User: A glutamate juts from a helix of my target, a Gilvimarinus histidine kinase, beside a strip of valine and leucines. How does a minibinder meet it?

Target: MDDNYRKLIHDARNPLNNISVHAELSKLALQTSADIDKAVASLDVILTECQRCSATLQQLADELDTDK

Starting binder: PSLLQKVISILEEYAKDPTITSVAKQVITGAIALLEGQEDEDFTVRSAEHVVQFLERFLARSSDPEDRKVYQKIINAFKALIKEAKQ

Modelled complex:
Amino acid sequence: MDDNYRKLIHDARNPLNNISVHAELSKLALQTSADIDKAVASLDVILTECQRCSATLQQLADELDTDK
Amino acid sequence: PSLLQKVISILEEYAKDPTITSVAKQVITGAIALLEGQEDEDFTVRSAEHVVQFLERFLARSSDPEDRKVYQKIINAFKALIKEAKQ
């Protein structure tokens, strides 16, 4: 029981960590070289990770409802 | 070696540190990948200051003691390089 919820919490934290890293990388690309393509690539990763985080949180919500 | 190459070399050294979390490895390797695409003559002291600020933001948000130690070591090394470059 606790292991499944710990796994889902971990699965949601990974996309959040990736979002933070790629947000900072996007800023750095613009600050050091004005590399718009690399900044856009990091923003695209962020958008994908937002979808993964939302899906993982929906799965956690569904499992909490099942366990009621 | 150029300022850019010195900055990359330090990041590569710490990317291999076995004590840090996967998040810190992603931060360091992401910075390496970005910097490897730049030209030496375009990388200035101001560029290096931006890399320091980038690391300082992760240091401020990190609670892992080994990650914090590595971020601080890299920051200290970069500040020494910047001081050298400013004479």

Expert: Binder Arg57 and Arg61 form salt bridges with that residue, Glu24, while Phe54 and Phe58 cover the neighboring Val21, Leu25 and Leu28. Every structure and outcome here is computed, not measured.

User: Binder Leu34 touches target Leu25, Leu28 and Ala29. Is Leu34Phe a good idea?

Expert: A bad idea; predicted binding drops. The ring keeps those contacts and reaches target Lys38, but binder Gln38 loses Thr32 and Ser33. The extra bulk may displace the binder's loop.

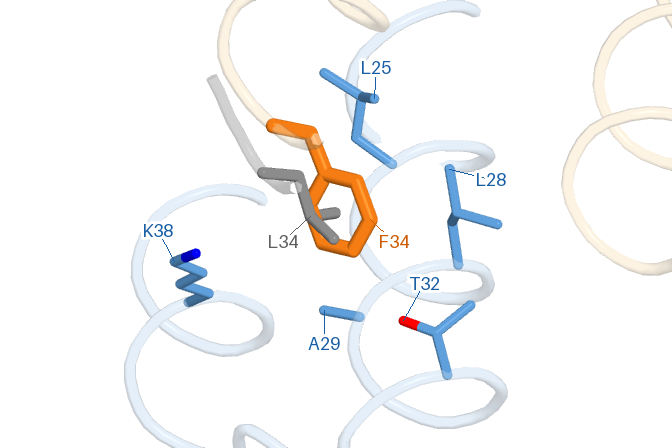
Leu34Phe near Leu25, Leu28 and Ala29, with the old side chain gray, the new one orange and target residues blue. Here and below, any dashes link polar atoms that lie close in one sampled model; a bond that most other predictions lack is treated as absent in the text.

User: What's the verdict on Leu34Glu, at that same nonpolar patch?

Expert: Indifferent: no real predicted change. Glutamate gives up Leu25 but makes a backbone hydrogen bond with target Lys38, perhaps an even trade. The starting design stays the current lead.

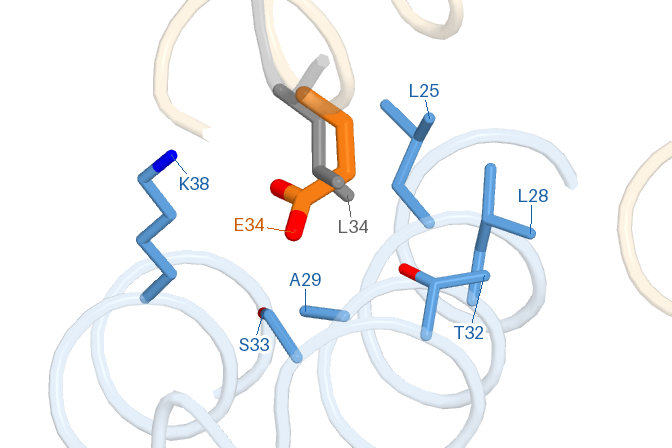
Leu34Glu beside target Leu25, Leu28, Ala29 and Lys38.

User: Binder Gln26, on helix 2, hydrogen-bonds to target Asn18. Keep or cut Gln26Leu?

Expert: Keep; modelled binding improves, making this the current lead. Leucine rests against Asn18 and Val21, and binder Val27 now meets Val21 too. Burying that valine probably outweighs the lost hydrogen bond.

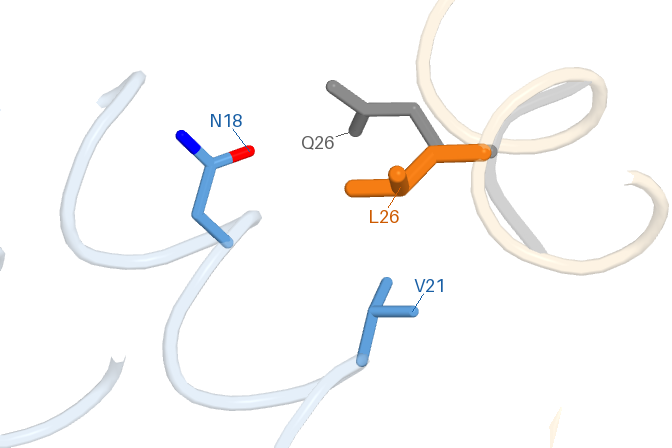
Gln26Leu with target Asn18 and Val21.

User: Where do Ile8Leu, His50Tyr, Ala77Lys and Phe78Leu together land? Only His50 has a steady target contact, with Gln31.

Expert: On par with the current lead in predicted binding, so none is kept. Tyr50 still touches Gln31, and the other three remain off the interface.

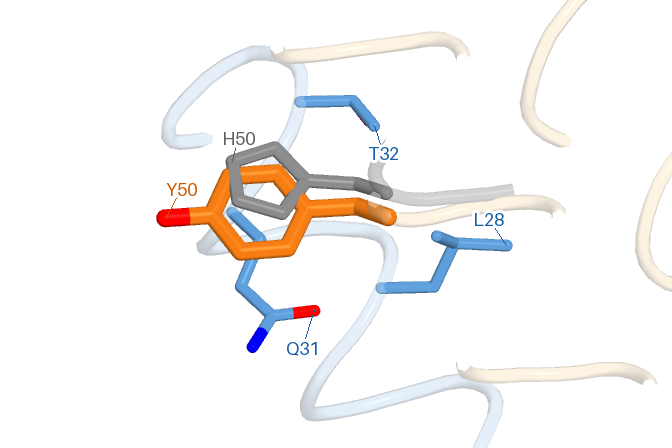
His50Tyr near target Leu28, Gln31 and Thr32.

User: Binder Val23 touches Asn17, Ala33 grazes target Lys38, Leu34 covers its patch, and Gln38 bonds to Thr32 and touches Ser33. Do Val23Phe, Ala33Gly, Leu34Val and Gln38Ile together tighten the hold?

Expert: Seemingly yes, by prediction, and all four enter the current lead. Phe23 spans Asn17 and Val21, Gly33 makes a backbone hydrogen bond with target Lys38, Val34 retains the leucine's partners, and Ile38 lies against Thr32 and Ala34. The fit may be closer, but no single substitution can take the credit.

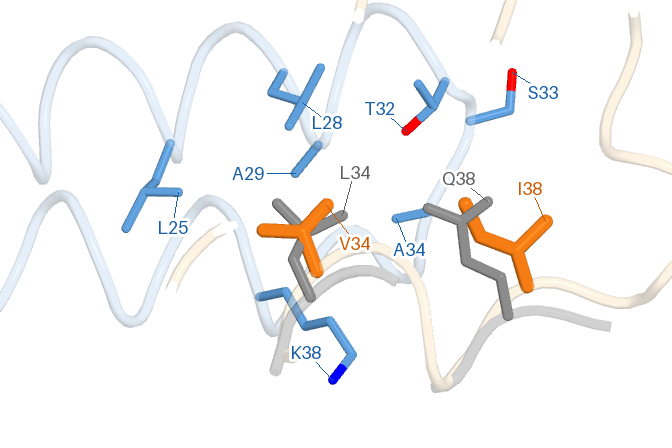
Leu34Val and Gln38Ile around target Leu25, Leu28, Thr32 and Ala34.

User: Binder Ser47, on helix 3, touches Thr32 in the target's loop. Good idea or bad, Ser47Gln?

Expert: Bad; computed binding falls. Glutamine bonds to Thr32's backbone, but binder Val34 loses Leu25 and Ile38 loses Ala34. Despite new contacts elsewhere, the shift apparently costs useful nonpolar packing.

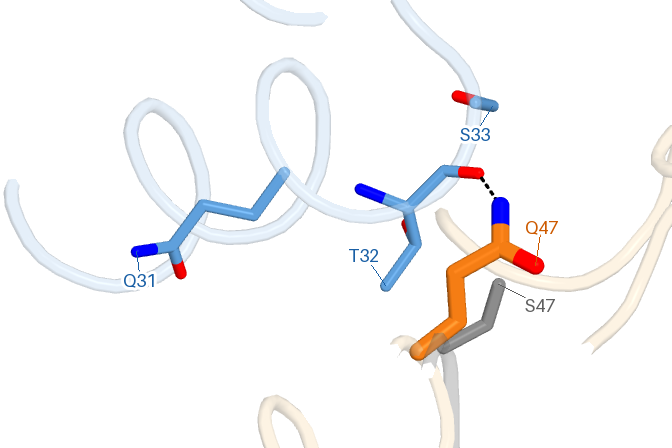
Ser47Gln by target Gln31, Thr32 and Ser33.

User: And the verdict on His50Phe, where the histidine meets target Gln31?

Expert: No real change in predicted binding, so histidine stays. Phenylalanine touches Gln31 as tyrosine does, suggesting that any of these rings serves.

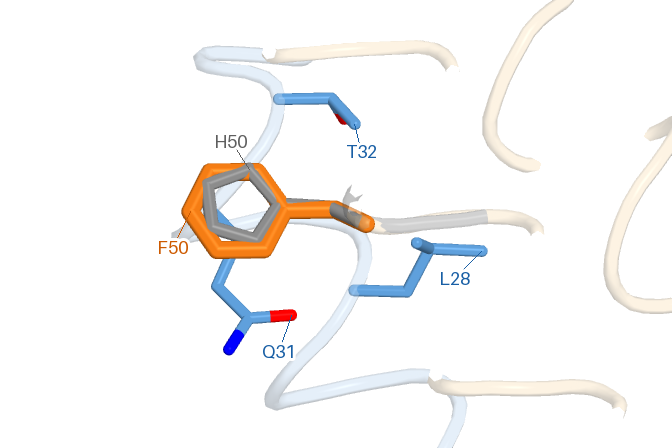
His50Phe near target Leu28, Gln31 and Thr32.

User: Ile38, in the binder's loop, leans on target Thr32 and Ala34. Give me a call on Ile38Lys.

Expert: Cut; predicted binding worsens sharply. No reliable bound arrangement emerges, so there are no contacts to read. Possibly a charged side chain sits poorly where isoleucine covers small, uncharged residues.

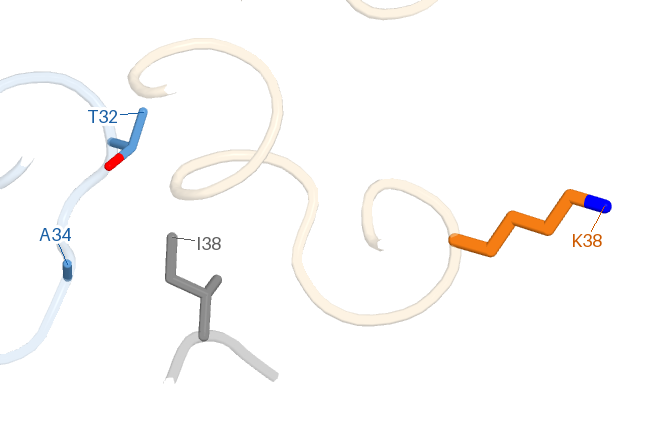
Ile38Lys overlaid on the earlier design's pose, with target Thr32 and Ala34.

User: Where does Ser47His land, replacing the serine against target Thr32?

Expert: Below the current lead in modelled binding. Like glutamine, histidine bonds to Thr32's backbone while the contacts with target Leu25 from Val34 and Ala34 from Ile38 disappear. That bond seems to come with a less favorable seating.

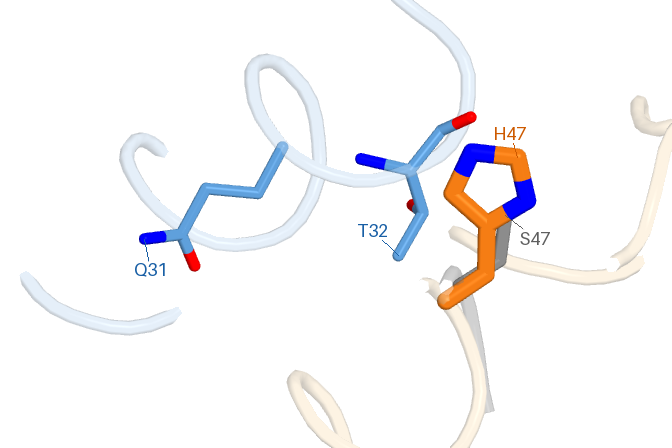
Ser47His beside target Gln31 and Thr32.

User: In the current lead, binder Leu26 touches just Val21. Does Leu26Met grip more tightly?

Expert: Seemingly not; the predicted grip stays similar, and leucine remains. Methionine covers Val21 too, probably doing the same nonpolar job, while binder Arg61 adds a hydrogen bond to Ser20.

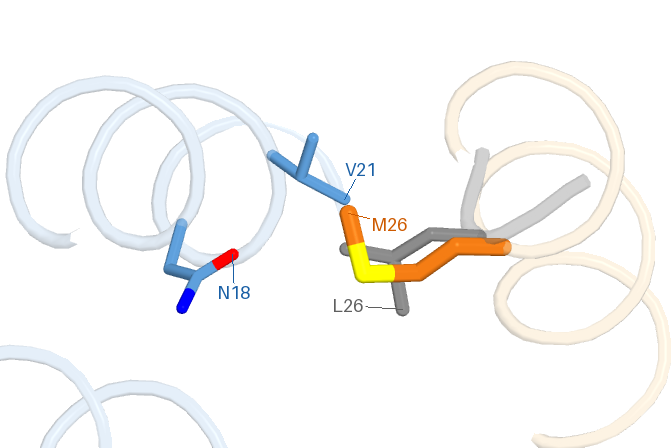
Leu26Met with target Asn18 and Val21.

User: Is Ser47Asp a good idea, again for the serine touching target Thr32?

Expert: A good idea; predicted affinity rises, and it joins the current lead. Aspartate keeps Thr32 and hydrogen-bonds to both the backbone and side chain of Ser33. Binder Ile38 shifts from Thr32 to Ser33, and Asp42 adds a backbone bond there. A carboxylate likely suits the hydrogen-bond donors this loop exposes.

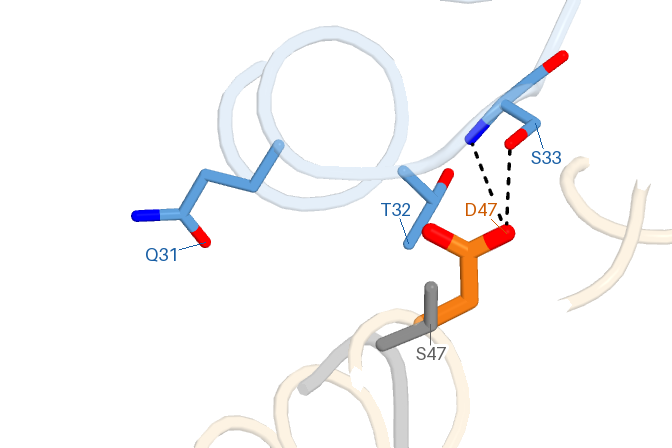
Ser47Asp by target Gln31, Thr32 and Ser33.

User: Binder Asp47 holds Thr32 and Ser33, Phe54 covers Glu24, Leu25 and Leu28, and both arginines pair with Glu24, though Arg57 lies near the like-charged Lys27. Your verdict on Asp47Met, Phe54Ile, Arg57Ala and Arg61Lys together?

Expert: Unfavorable: far weaker predicted binding, with no trustworthy placement, so the current lead stands. Removing a carboxylate, a central ring and both arginines plausibly strips several anchors, but the blame cannot be divided.

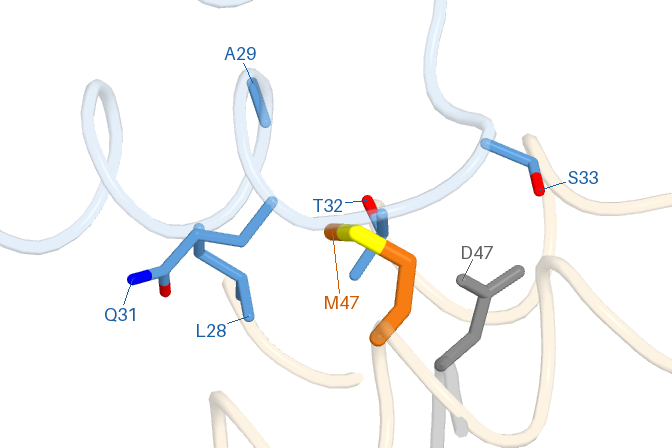
Asp47Met overlaid on the earlier design's pose, near target Gln31, Thr32 and Ser33.

User: Keep or cut Asp47Glu, given the aspartate's bonds to target Ser33?

Expert: Indifferent; computed binding is flat, so aspartate stays. Glutamate preserves both bonds, though binder Asp42 loses its own. Since similarly sized glutamine fares poorly here, the carboxylate seems to matter more than length.

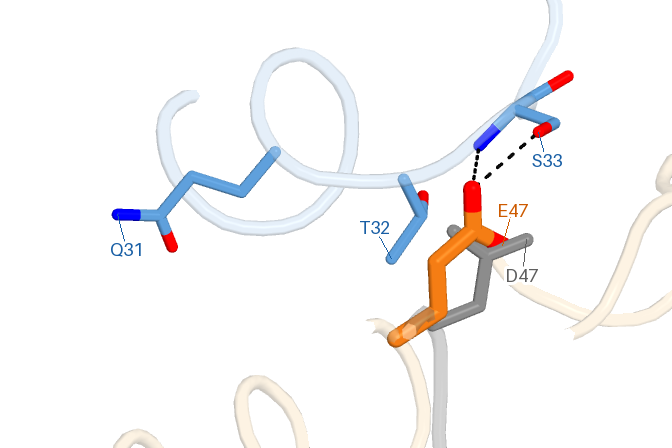
Asp47Glu by target Gln31, Thr32 and Ser33.

User: Binder Phe23 spans target Asn17 and Val21. Where does Phe23Thr land?

Expert: On par with the current lead, by prediction. Threonine loses Val21 but hydrogen-bonds to Asn17, which may compensate.

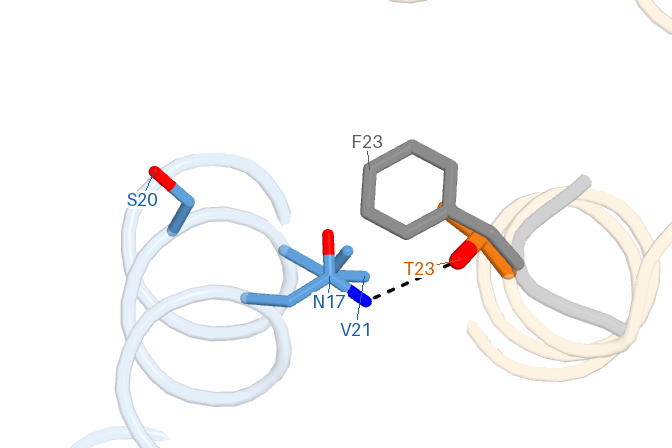
Phe23Thr near target Asn17, Ser20 and Val21.

User: Does Phe23Ile, replacing that same ring, hold on more tightly?

Expert: Seemingly not; the modelled grip is similar. Isoleucine touches only Asn17, so the ring's contact with Val21 looks dispensable.

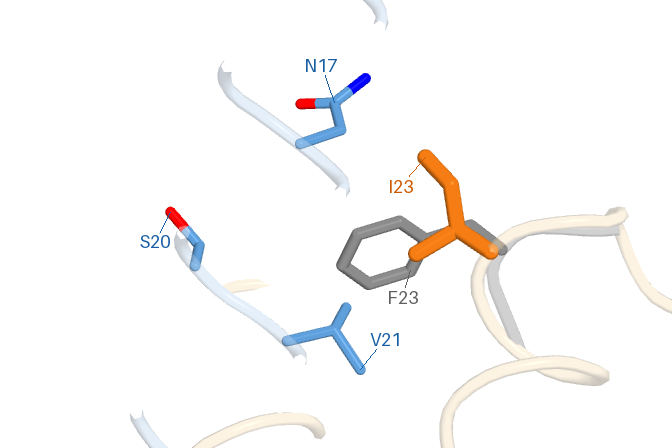
Phe23Ile near target Asn17, Ser20 and Val21.

User: Good idea or bad to put a charge by Asn17 and Val21, with Phe23Glu?

Expert: Neither, really; predicted binding holds steady. Glutamate only brushes them, while binder Arg61 bonds to Ser20 and settles against Glu24. Position 23 probably lies at an exposed rim.

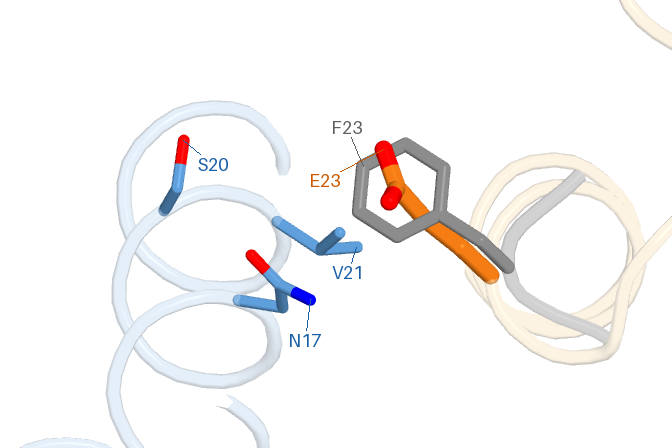
Phe23Glu near target Asn17, Ser20 and Val21.

User: What's the verdict on Phe23Trp, a larger ring over those two residues?

Expert: Indifferent: no real change is predicted, and phenylalanine stays. Tryptophan leaves Val21 to lie along target Asn14, Asn17 and Asn18, a polar surface that presumably offers little reward for burial.

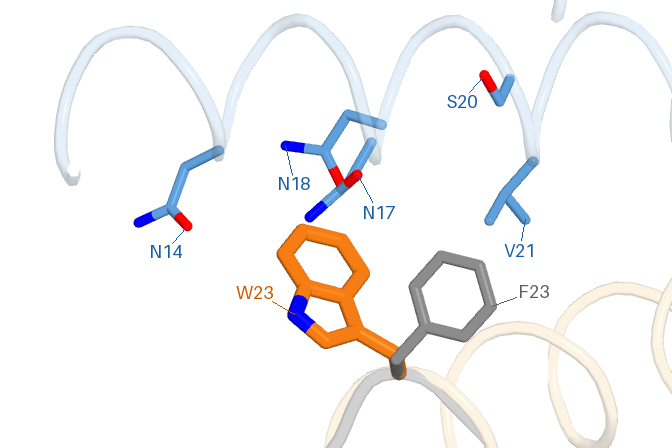
Phe23Trp along target Asn14, Asn17 and Asn18.

User: Which candidate is best overall?

Expert: The one carrying Val23Phe, Gln26Leu, Ala33Gly, Leu34Val, Gln38Ile and Ser47Asp. Its interface is confidently modelled, and its predicted binding is far better than the start's.

Final binder: PSLLQKVISILEEYAKDPTITSFAKLVITGAIGVLEGIEDEDFTVRDAEHVVQFLERFLARSSDPEDRKVYQKIINAFKALIKEAKQ

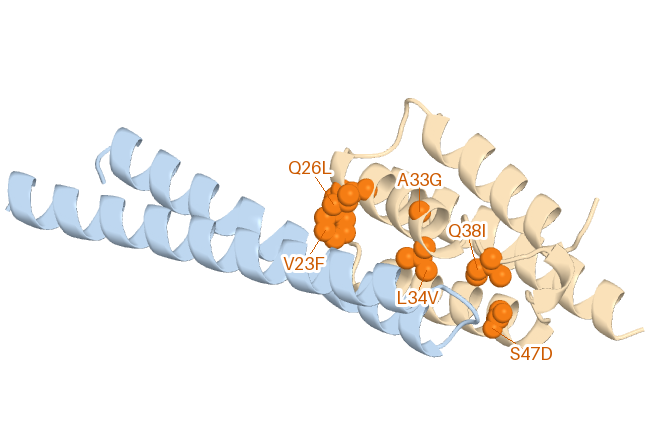
The final complex, with the target pale blue, the binder pale orange and side chains that differ from the start as orange spheres.

User: So what does this target want from a binder?

Expert: The predictions favor nonpolar cover for its helical strip: leucine or methionine at binder position 26 over Val21, and a modest side chain such as valine at 34 against Leu25, Leu28 and Ala29. At the target's loop, they favor aspartate or glutamate at 47 to bond with Ser33, with isoleucine alongside at 38. Binder Phe54, Phe58 and the arginines facing Glu24 form the center of the modelled interface, though none is tested alone. Position 23 tolerates varied chemistry, and 50 accepts several rings.

The predictions argue against phenylalanine at 34, lysine at 38, glutamine or histidine at 47, and giving up Asp47, Phe54 and both arginines at once.